How a two-helix binder meets an acidic, partly greasy helical surface

How does a small protein hold on to a surface that is oily in some places and strongly negative in others? That is the chemical problem here. The target is the DNA mimic protein DMP19 C-terminal domain-containing protein from Flavobacteriaceae. The site in question is mostly helical, with aromatic and aliphatic side chains lying close to several acids. A binder has to cover the first kind without leaving the second kind unanswered.

Target sequence: MTEIDFALNQTQDTEIIELVGTVLWNKSSELGSFEALSPPEQTFIYIDIFESELLNGGLFDFFYNTSGAYAHQVLEAYQAIGAYDSVNIVAQAIHCFPELPIPKDIFKRRSYMANLDDTIKTQWENLEVSFLDSKEDIVALLITYIKAHKTRFEY

The starting binder has 64 residues: two helices joined by an acidic loop.

Starting binder sequence: SDEILEFFLKSLKNALDQIIEKIEESDDDDDDDDDDEIIELVIHTLMAIVRRLFLHIRKQQQQQ

Predicted complex (target, then binder):
């Protein structure tokens, strides 16, 4: 029985997600990058990164930290699982930047952020509230997505 | 259950072993930027596993 099979055998959806996350984080670390994961595995990990950063420090910290290099991949990941309310929120946050695509280079990205006015920071805070209040069931969408792509999650 | 706890503990040990390996390899005086990215990835892996382990333990305590 693979580690993914063990995770998918759990009865609680949050346990499934937590165990899949553990598998994929270890796999990415052993391979040395997120880009070495299969595209469906990357979809999972980018959503996991975003939600972790959002809960710890909001949208400002997500963009400010190394996670900000993955902003467009996070948008694509929510699209891939069909989380269209989350897509709308993430897209609005991304479009607050003066130029797109958002720089992958952390120093250039932080330079843009140092010049953002308070109205952008307030907008990001409002988008954070919208994300946390959303009725969109990300856990259910992720489990459906994992099961649909199960052969790409082997570990 | 015991199996889930064992899964997290095995995963945590694997992440710790990776950090130790990367620390021992960081004496290479070329590729410092690559080493920093890989070390950061392994540290974030450890943090993700520890958070999940903590949530599991809290859930077990709430079910008592």
């Amino acid at each position: 029985m693979t580690e993914i099979d063990f995770a998918l055998n759990q009865t609680q959806d949050t346990e499934i997600i937590e165990l899949v996350g553990t598998v994929l984080w270890n796999k990415s670390s052993e391979l040395g990058s997120f880009e070495a994961l299969s595209p469906p595995e990357q979809t999972f990990i980018y959503i996991d990164i975003f939600e972790s950063e959002l809960l710890n420090g909001g949208l400002f910290d997500f963009f400010y930290n190394t996670s900000g290099a993955y902003a467009h991949q996070v948008l694509e990941a929510y699209q891939a699982i069909g989380a269209y309310d989350s897509v709308n929120i993430v897209a609005q946050a991304i479009h607050c930047f003066p130029e797109l695509p958002i720089p992958k280079d952390i120093f250039k990205r932080r330079s843009y952020m140092a010049n953002l006015d308070d109205t952008i920071k307030t907008q990001w805070e409002n988008l954070e509230v919208s994300f946390l209040d959303s009725k969109e069931d990300i856990v259910a969408l992720l489990i459906t997505y994992i099961k649909a792509h199960k052969t790409r999650f082997e570990y | 259950s015991d199996e889930i706890l064992e899964f997290f503990l095995k995963s945590l040990k694997n992440a710790l072993d990776q950090i130790i390996e990367k620390i021992e390899e960081s004496d290479d005086d070329d590729d410092d930027d690559d080493d920093d990215e890989i070390i950061e990835l392994v540290i974030h892996t450890l943090m993700a596993i520890v958070r999940r382990l903590f949530l599991h333990i809290r859930k077990q305590q709430q079910q008592q």

On the first helix, the binder's Ile4, Phe7 and Phe8 lie against the target's Phe6, Leu19 and Thr22, while Asn14 and Gln18 reach the target's Asn26, Ser29 and Glu30. On the second helix, Leu41, His44, Thr45 and Ala48 cover the stretch from the target's Trp25 to Phe34, and Arg52 and Lys59 meet its acids. Every structure and every binding outcome described here is computed, and none has been measured in an experiment. Each mutant is compared with the incumbent, the best design so far.

The first mutant carries two substitutions, alanine in place of Phe7 and leucine in place of Arg52. Phe7 packs against the target's Glu3, Phe6, Leu19, Thr22 and Val23. Arg52 forms a salt bridge with the target's Asp48, hydrogen-bonds to the backbone of Glu18, and lies over Gly21 and Thr22. Does the pair leave predicted binding intact?

Result: No, it is predicted to impair binding severely, and the starting design stays the incumbent. The model finds no reliable placement for the mutant, so there are no new contacts to read. A likely reason is the joint loss of a large aromatic and a positive charge, though the pair cannot say which matters more.

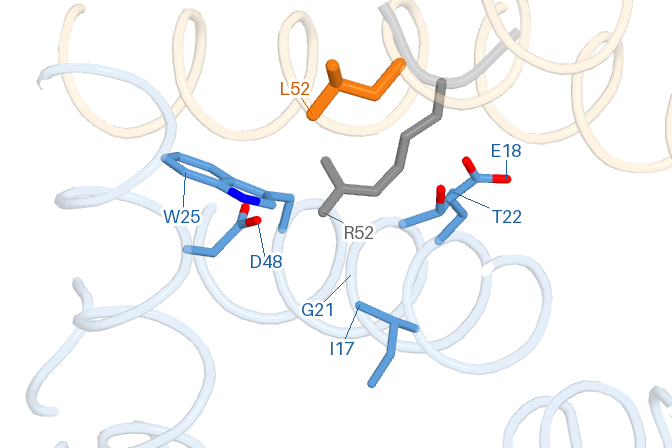
Leucine in place of the binder's Arg52, laid onto the earlier design's pose, with the target's Glu18, Gly21, Thr22 and Asp48 among the residues drawn; the old side chain is gray, the new one orange and the target's residues blue. Dashes in these pictures mark polar contacts in a single prediction; the description keeps to bonds found in a majority of the models.

Consider methionine in place of His44, on the second helix. The histidine packs against the target's Trp25. Does the substitution raise, lower, or preserve predicted binding to the target?

Result: It raises it, and this mutant becomes the incumbent. Met44 still packs against Trp25, and elsewhere the binder's Ile4 now reaches the target's Glu15. Perhaps a flexible, nonpolar side chain simply suits the indole ring better than a polar one.

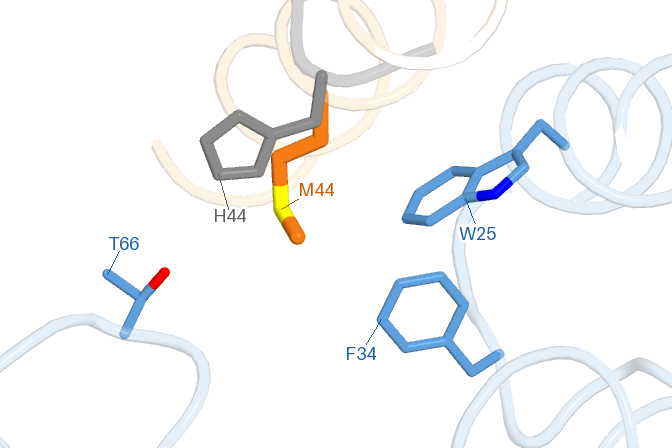
Methionine in place of the binder's His44, near the target's Trp25, Phe34 and Thr66.

The next mutant puts glutamine in place of Phe8 and leucine in place of Ala48. Phe8 packs against the target's Leu19 and Thr22 from the first helix; Ala48 sits against Trp25 from the second. Is this variant predicted to be worse at binding than the incumbent?

Result: Yes, much worse, so the incumbent keeps Phe8 and Ala48. Again the model gives no trustworthy pose, and no new contacts can be described. One plausible reading is that a polar glutamine is a poor partner for Leu19, but the larger side chain at 48 may be just as much to blame.

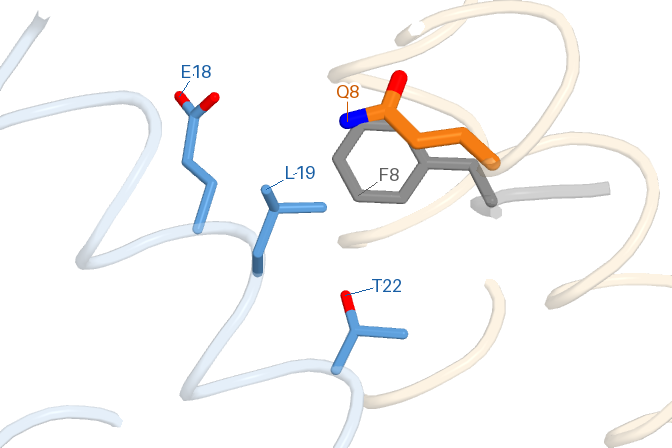
Glutamine in place of the binder's Phe8, laid onto the earlier design's pose, near the target's Glu18, Leu19 and Thr22.

Now arginine in place of Glu40 comes together with tyrosine in place of Arg52. Glu40 hydrogen-bonds to the target's Thr66 and packs against it. Arg52 holds the same contacts as before, with Glu18, Gly21, Thr22 and Asp48. Would the binder be expected to bind better or worse after this pair?

Result: Worse, and by a wide margin in the prediction; the incumbent is unchanged. No dependable pose emerges. Tyrosine is large and can hydrogen-bond, but it carries no positive charge for the acids, which may be the trouble. The change at position 40 could also contribute.

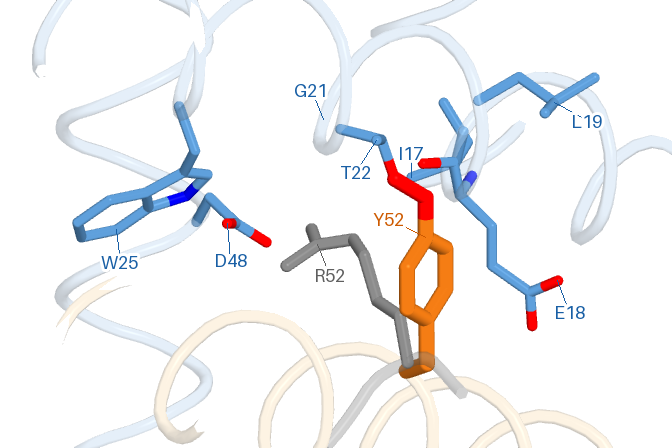
Tyrosine in place of the binder's Arg52, near the target's Glu18, Gly21, Thr22 and Asp48, among others.

Alanine in place of Thr45 is a small trim in the middle of the second helix. The threonine side chain hydrogen-bonds to the backbone of the target's Trp25 and packs against Trp25, Asn26 and Ser29. Keep or toss, going by predicted binding?

Result: Keep; binding is predicted to improve, and this mutant is the new incumbent. Ala45 touches only Trp25. Nearby, Met44 now also reaches the target's Phe34 and Ser11 gains a hydrogen bond to Asn26, while Gln18 loses its hydrogen bonds to Ser29 and Glu30. With contacts both won and lost, the gain is not fully explained; a smaller side chain may let the neighbours settle more comfortably.

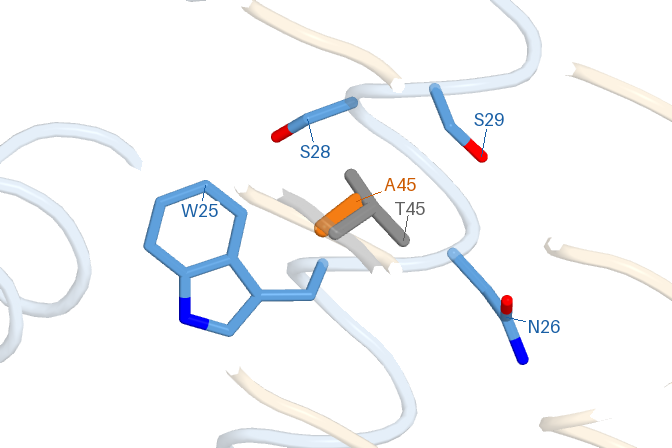
Alanine in place of the binder's Thr45, near the target's Trp25, Asn26, Ser28 and Ser29.

Lys22 lies further along the first helix, at the edge of the interface, where it only grazes the target's Ser29 and Glu30. Does histidine in its place leave predicted binding intact?

Result: No, it is predicted to impair binding, and the incumbent keeps its lysine. His22 makes only a slight contact with Ser29. Contacts this thin explain little, but lysine is reliably positive and histidine mostly is not, which may count near an acid such as Glu30.

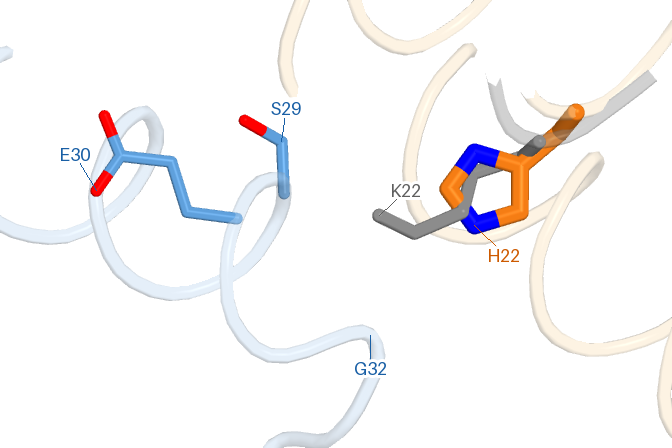
Histidine in place of the binder's Lys22, near the target's Ser29, Glu30 and Gly32.

Consider tyrosine in place of Ile38 together with asparagine in place of Leu41, both on the second helix. Ile38 scarcely meets the target's Gly32, whereas Leu41 packs against Ser28, Ser33 and Phe34. Does the pair raise, lower, or preserve predicted binding?

Result: It lowers it greatly, and the incumbent stands. This time there are contacts to inspect. Tyr38 hydrogen-bonds to the backbone of the target's Ser29 and packs on Gly32; Asn41 hydrogen-bonds to the backbone of Gly32 and packs on Gly32 and Ser33. So new hydrogen bonds do not guarantee a better binder. The polar asparagine no longer packs on Phe34, a likely cost, though the two substitutions cannot be separated.

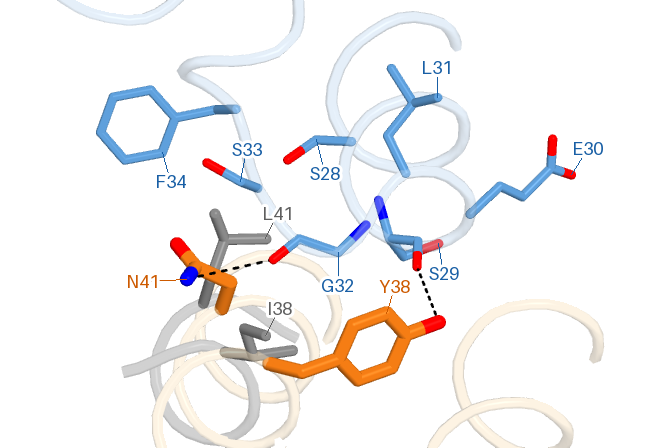
Tyrosine in place of the binder's Ile38 and asparagine in place of Leu41, near the target's Ser29, Gly32, Ser33 and Phe34, among others.

Ala15, on the first helix, lightly touches the target's Asn26. Is the variant with serine in place of Ala15 predicted to be worse at binding than the incumbent?

Result: No, they're comparable, and the incumbent stays as it is. Ser15 touches Asn26 just as lightly. The added hydroxyl is small and finds no new partner, which fits the lack of change.

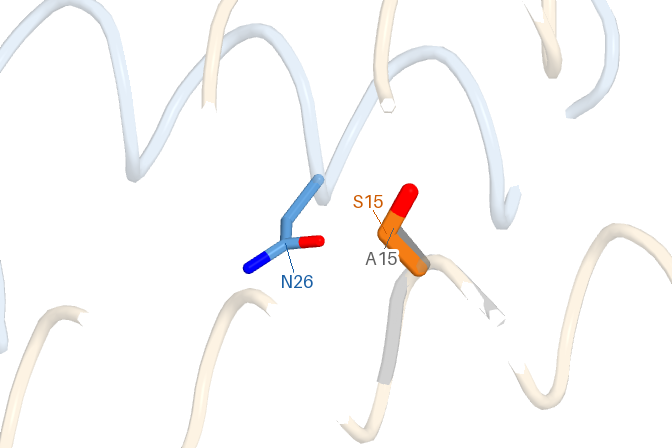
Serine in place of the binder's Ala15, near the target's Asn26.

Arg52 now changes alone, to isoleucine. In the incumbent it forms salt bridges with the target's Glu18 and Asp48, hydrogen-bonds to the backbone of Glu18, and packs over Gly21 and Thr22. Would the binder be expected to bind better or worse after isoleucine in place of Arg52?

Result: Worse, again by a wide margin in the prediction, so arginine stays in the incumbent. The model offers no confident placement. With no second substitution to share the blame, the likely reason is plain: isoleucine has no charge to offer two acids.

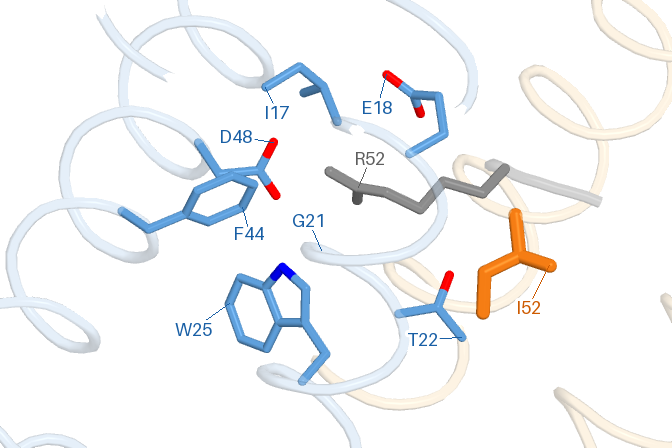
Isoleucine in place of the binder's Arg52, laid onto the earlier design's pose, near the target's Glu18, Gly21, Thr22 and Asp48, among others.

The next mutant pairs leucine in place of Phe8 with arginine in place of Asn14. Phe8 packs against the target's Leu19 and Thr22; Asn14 hydrogen-bonds to Asn26 and Glu30. Keep or toss, going by predicted binding?

Result: Keep; binding is predicted to improve, and both substitutions pass into the new incumbent. Leu8 holds the same two neighbours. Arg14 keeps a hydrogen bond to Asn26, gives up the one to Glu30, and forms a salt bridge with the target's Glu3. That added charge pairing may help, but the gain belongs to the pair as tested.

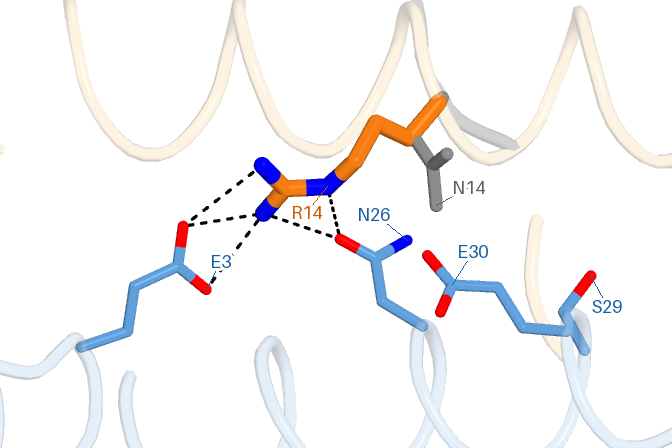
Arginine in place of the binder's Asn14, near the target's Glu3, Asn26, Ser29 and Glu30.

Asp34 sits at the start of the second helix and has no steady contact with the target. Does glutamate in its place leave predicted binding intact?

Result: Yes, essentially untouched, and the incumbent is retained. Glu34 makes no steady contact either. The charge is the same and the side chain only slightly longer, so little reason for change is apparent.

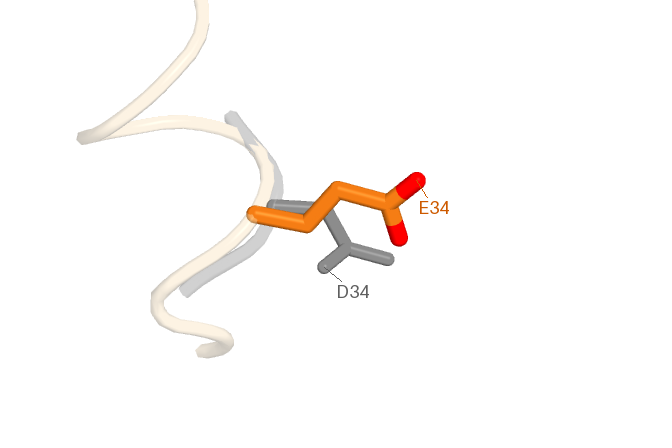
Glutamate in place of the binder's Asp34, with no target residue close enough to draw.

Consider alanine in place of Asp31, in the loop between the helices. This aspartate has no steady target contact. Does removing its charge raise, lower, or preserve predicted binding?

Result: It preserves it, and the incumbent does not change. Ala31 also stays clear of the target. A charge this far from the interface probably has little to act on.

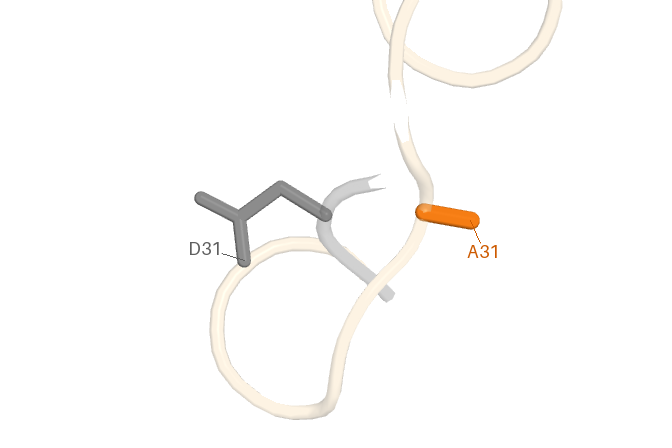
Alanine in place of the binder's Asp31, with no target residue close enough to draw.

Val42, on the second helix, packs against the target's Ser29. Is the variant with arginine in place of Val42 predicted to be worse at binding than the incumbent?

Result: No, they're comparable, and valine remains in the incumbent. Arg42 still packs on Ser29, and its side chain hydrogen-bonds to the backbone of Ser29 and Glu30. Those bonds bring no predicted gain; perhaps they merely repay the cost of holding a long, charged side chain in place.

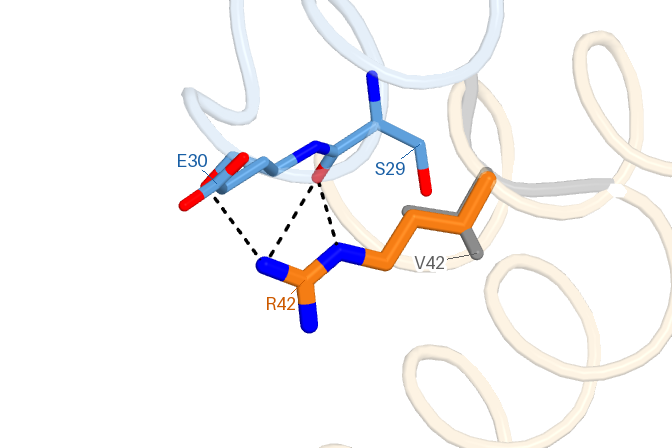
Arginine in place of the binder's Val42, near the target's Ser29 and Glu30.

Arginine in place of Val42 returns, now with lysine in place of Arg58. Val42 packs on the target's Ser29, as before, and Arg58 has no steady contact. Would the binder be expected to bind better or worse after this pair?

Result: Neither; it should be similar, and the incumbent keeps both original residues. Arg42 makes the same backbone hydrogen bonds to Ser29 and Glu30, while Lys58 touches nothing steadily. Exchanging one positive residue for another away from the target gives little reason for a shift.

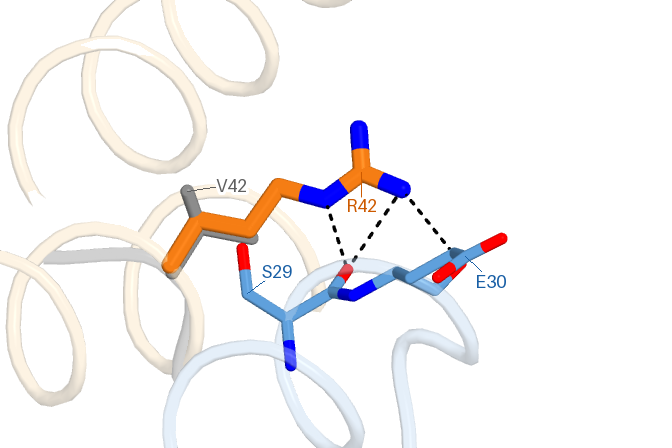
Arginine in place of the binder's Val42, in the mutant that also changes Arg58, near the target's Ser29 and Glu30.

Leu55, further down the second helix, just brushes the target's Glu18. Lysine in place of Leu55: keep or toss, going by predicted binding?

Result: Either. Binding is predicted to be unaffected, so the incumbent stays. Lys55 does form a salt bridge with Glu18. Since Arg52 already pairs with that acid, a second positive partner may add little.

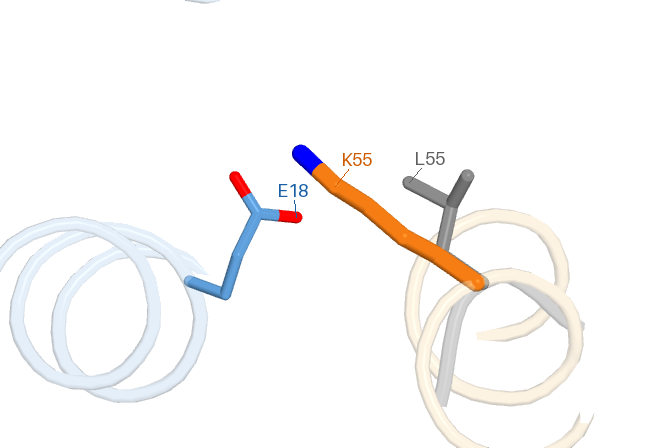
Lysine in place of the binder's Leu55, near the target's Glu18.

Gln62 lies near the far end of the second helix, without a steady target contact. Does alanine in its place leave predicted binding intact?

Result: Yes, essentially untouched, and the incumbent holds. Ala62 makes no steady contact either, so a shorter side chain here has nothing evident to lose.

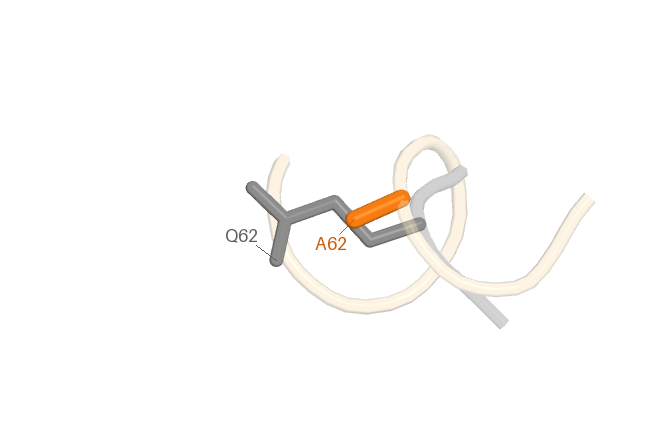
Alanine in place of the binder's Gln62, with no target residue close enough to draw.

The overall best is therefore the mutant with Leu8 and Arg14, which also carries Met44 and Ala45 from earlier. It is predicted to bind far better than the starting design.

Final binder sequence: SDEILEFLLKSLKRALDQIIEKIEESDDDDDDDDDDEIIELVIMALMAIVRRLFLHIRKQQQQQ

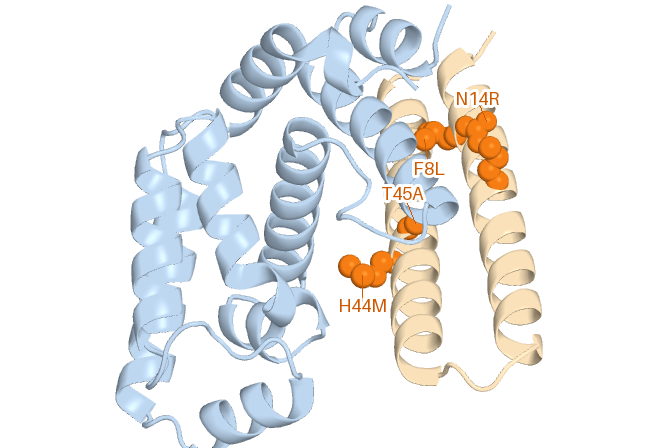
The whole final complex, with the target in pale blue, the binder in pale orange, and the side chains that differ from the start shown as orange spheres.

What, then, does this target want from a binder? The predictions favor arginine at position 52 above all: leucine, tyrosine and isoleucine all fare much worse there, and isoleucine does so alone. It answers the target's Glu18 and Asp48. Against Trp25, they favor methionine at 44 and a small alanine at 45, each tested singly. Lysine is preferred to histidine at 22, though the contacts hardly show why.

Other lessons keep some doubt, because substitutions came together. Position 8 appears to want a nonpolar side chain against Leu19 and Thr22, position 41 a leucine near Phe34, and position 14 may profit from an arginine facing Glu3. Phe7 has broad contacts, but its loss is never tested alone. Positions 15, 31, 34, 42, 55 and 62 tolerate the substitutions tried, and 58 appears to as well. The predictions advise against removing the charge at 52, against putting polar groups where the oily contacts lie, and against assuming that an extra hydrogen bond or salt bridge must improve binding.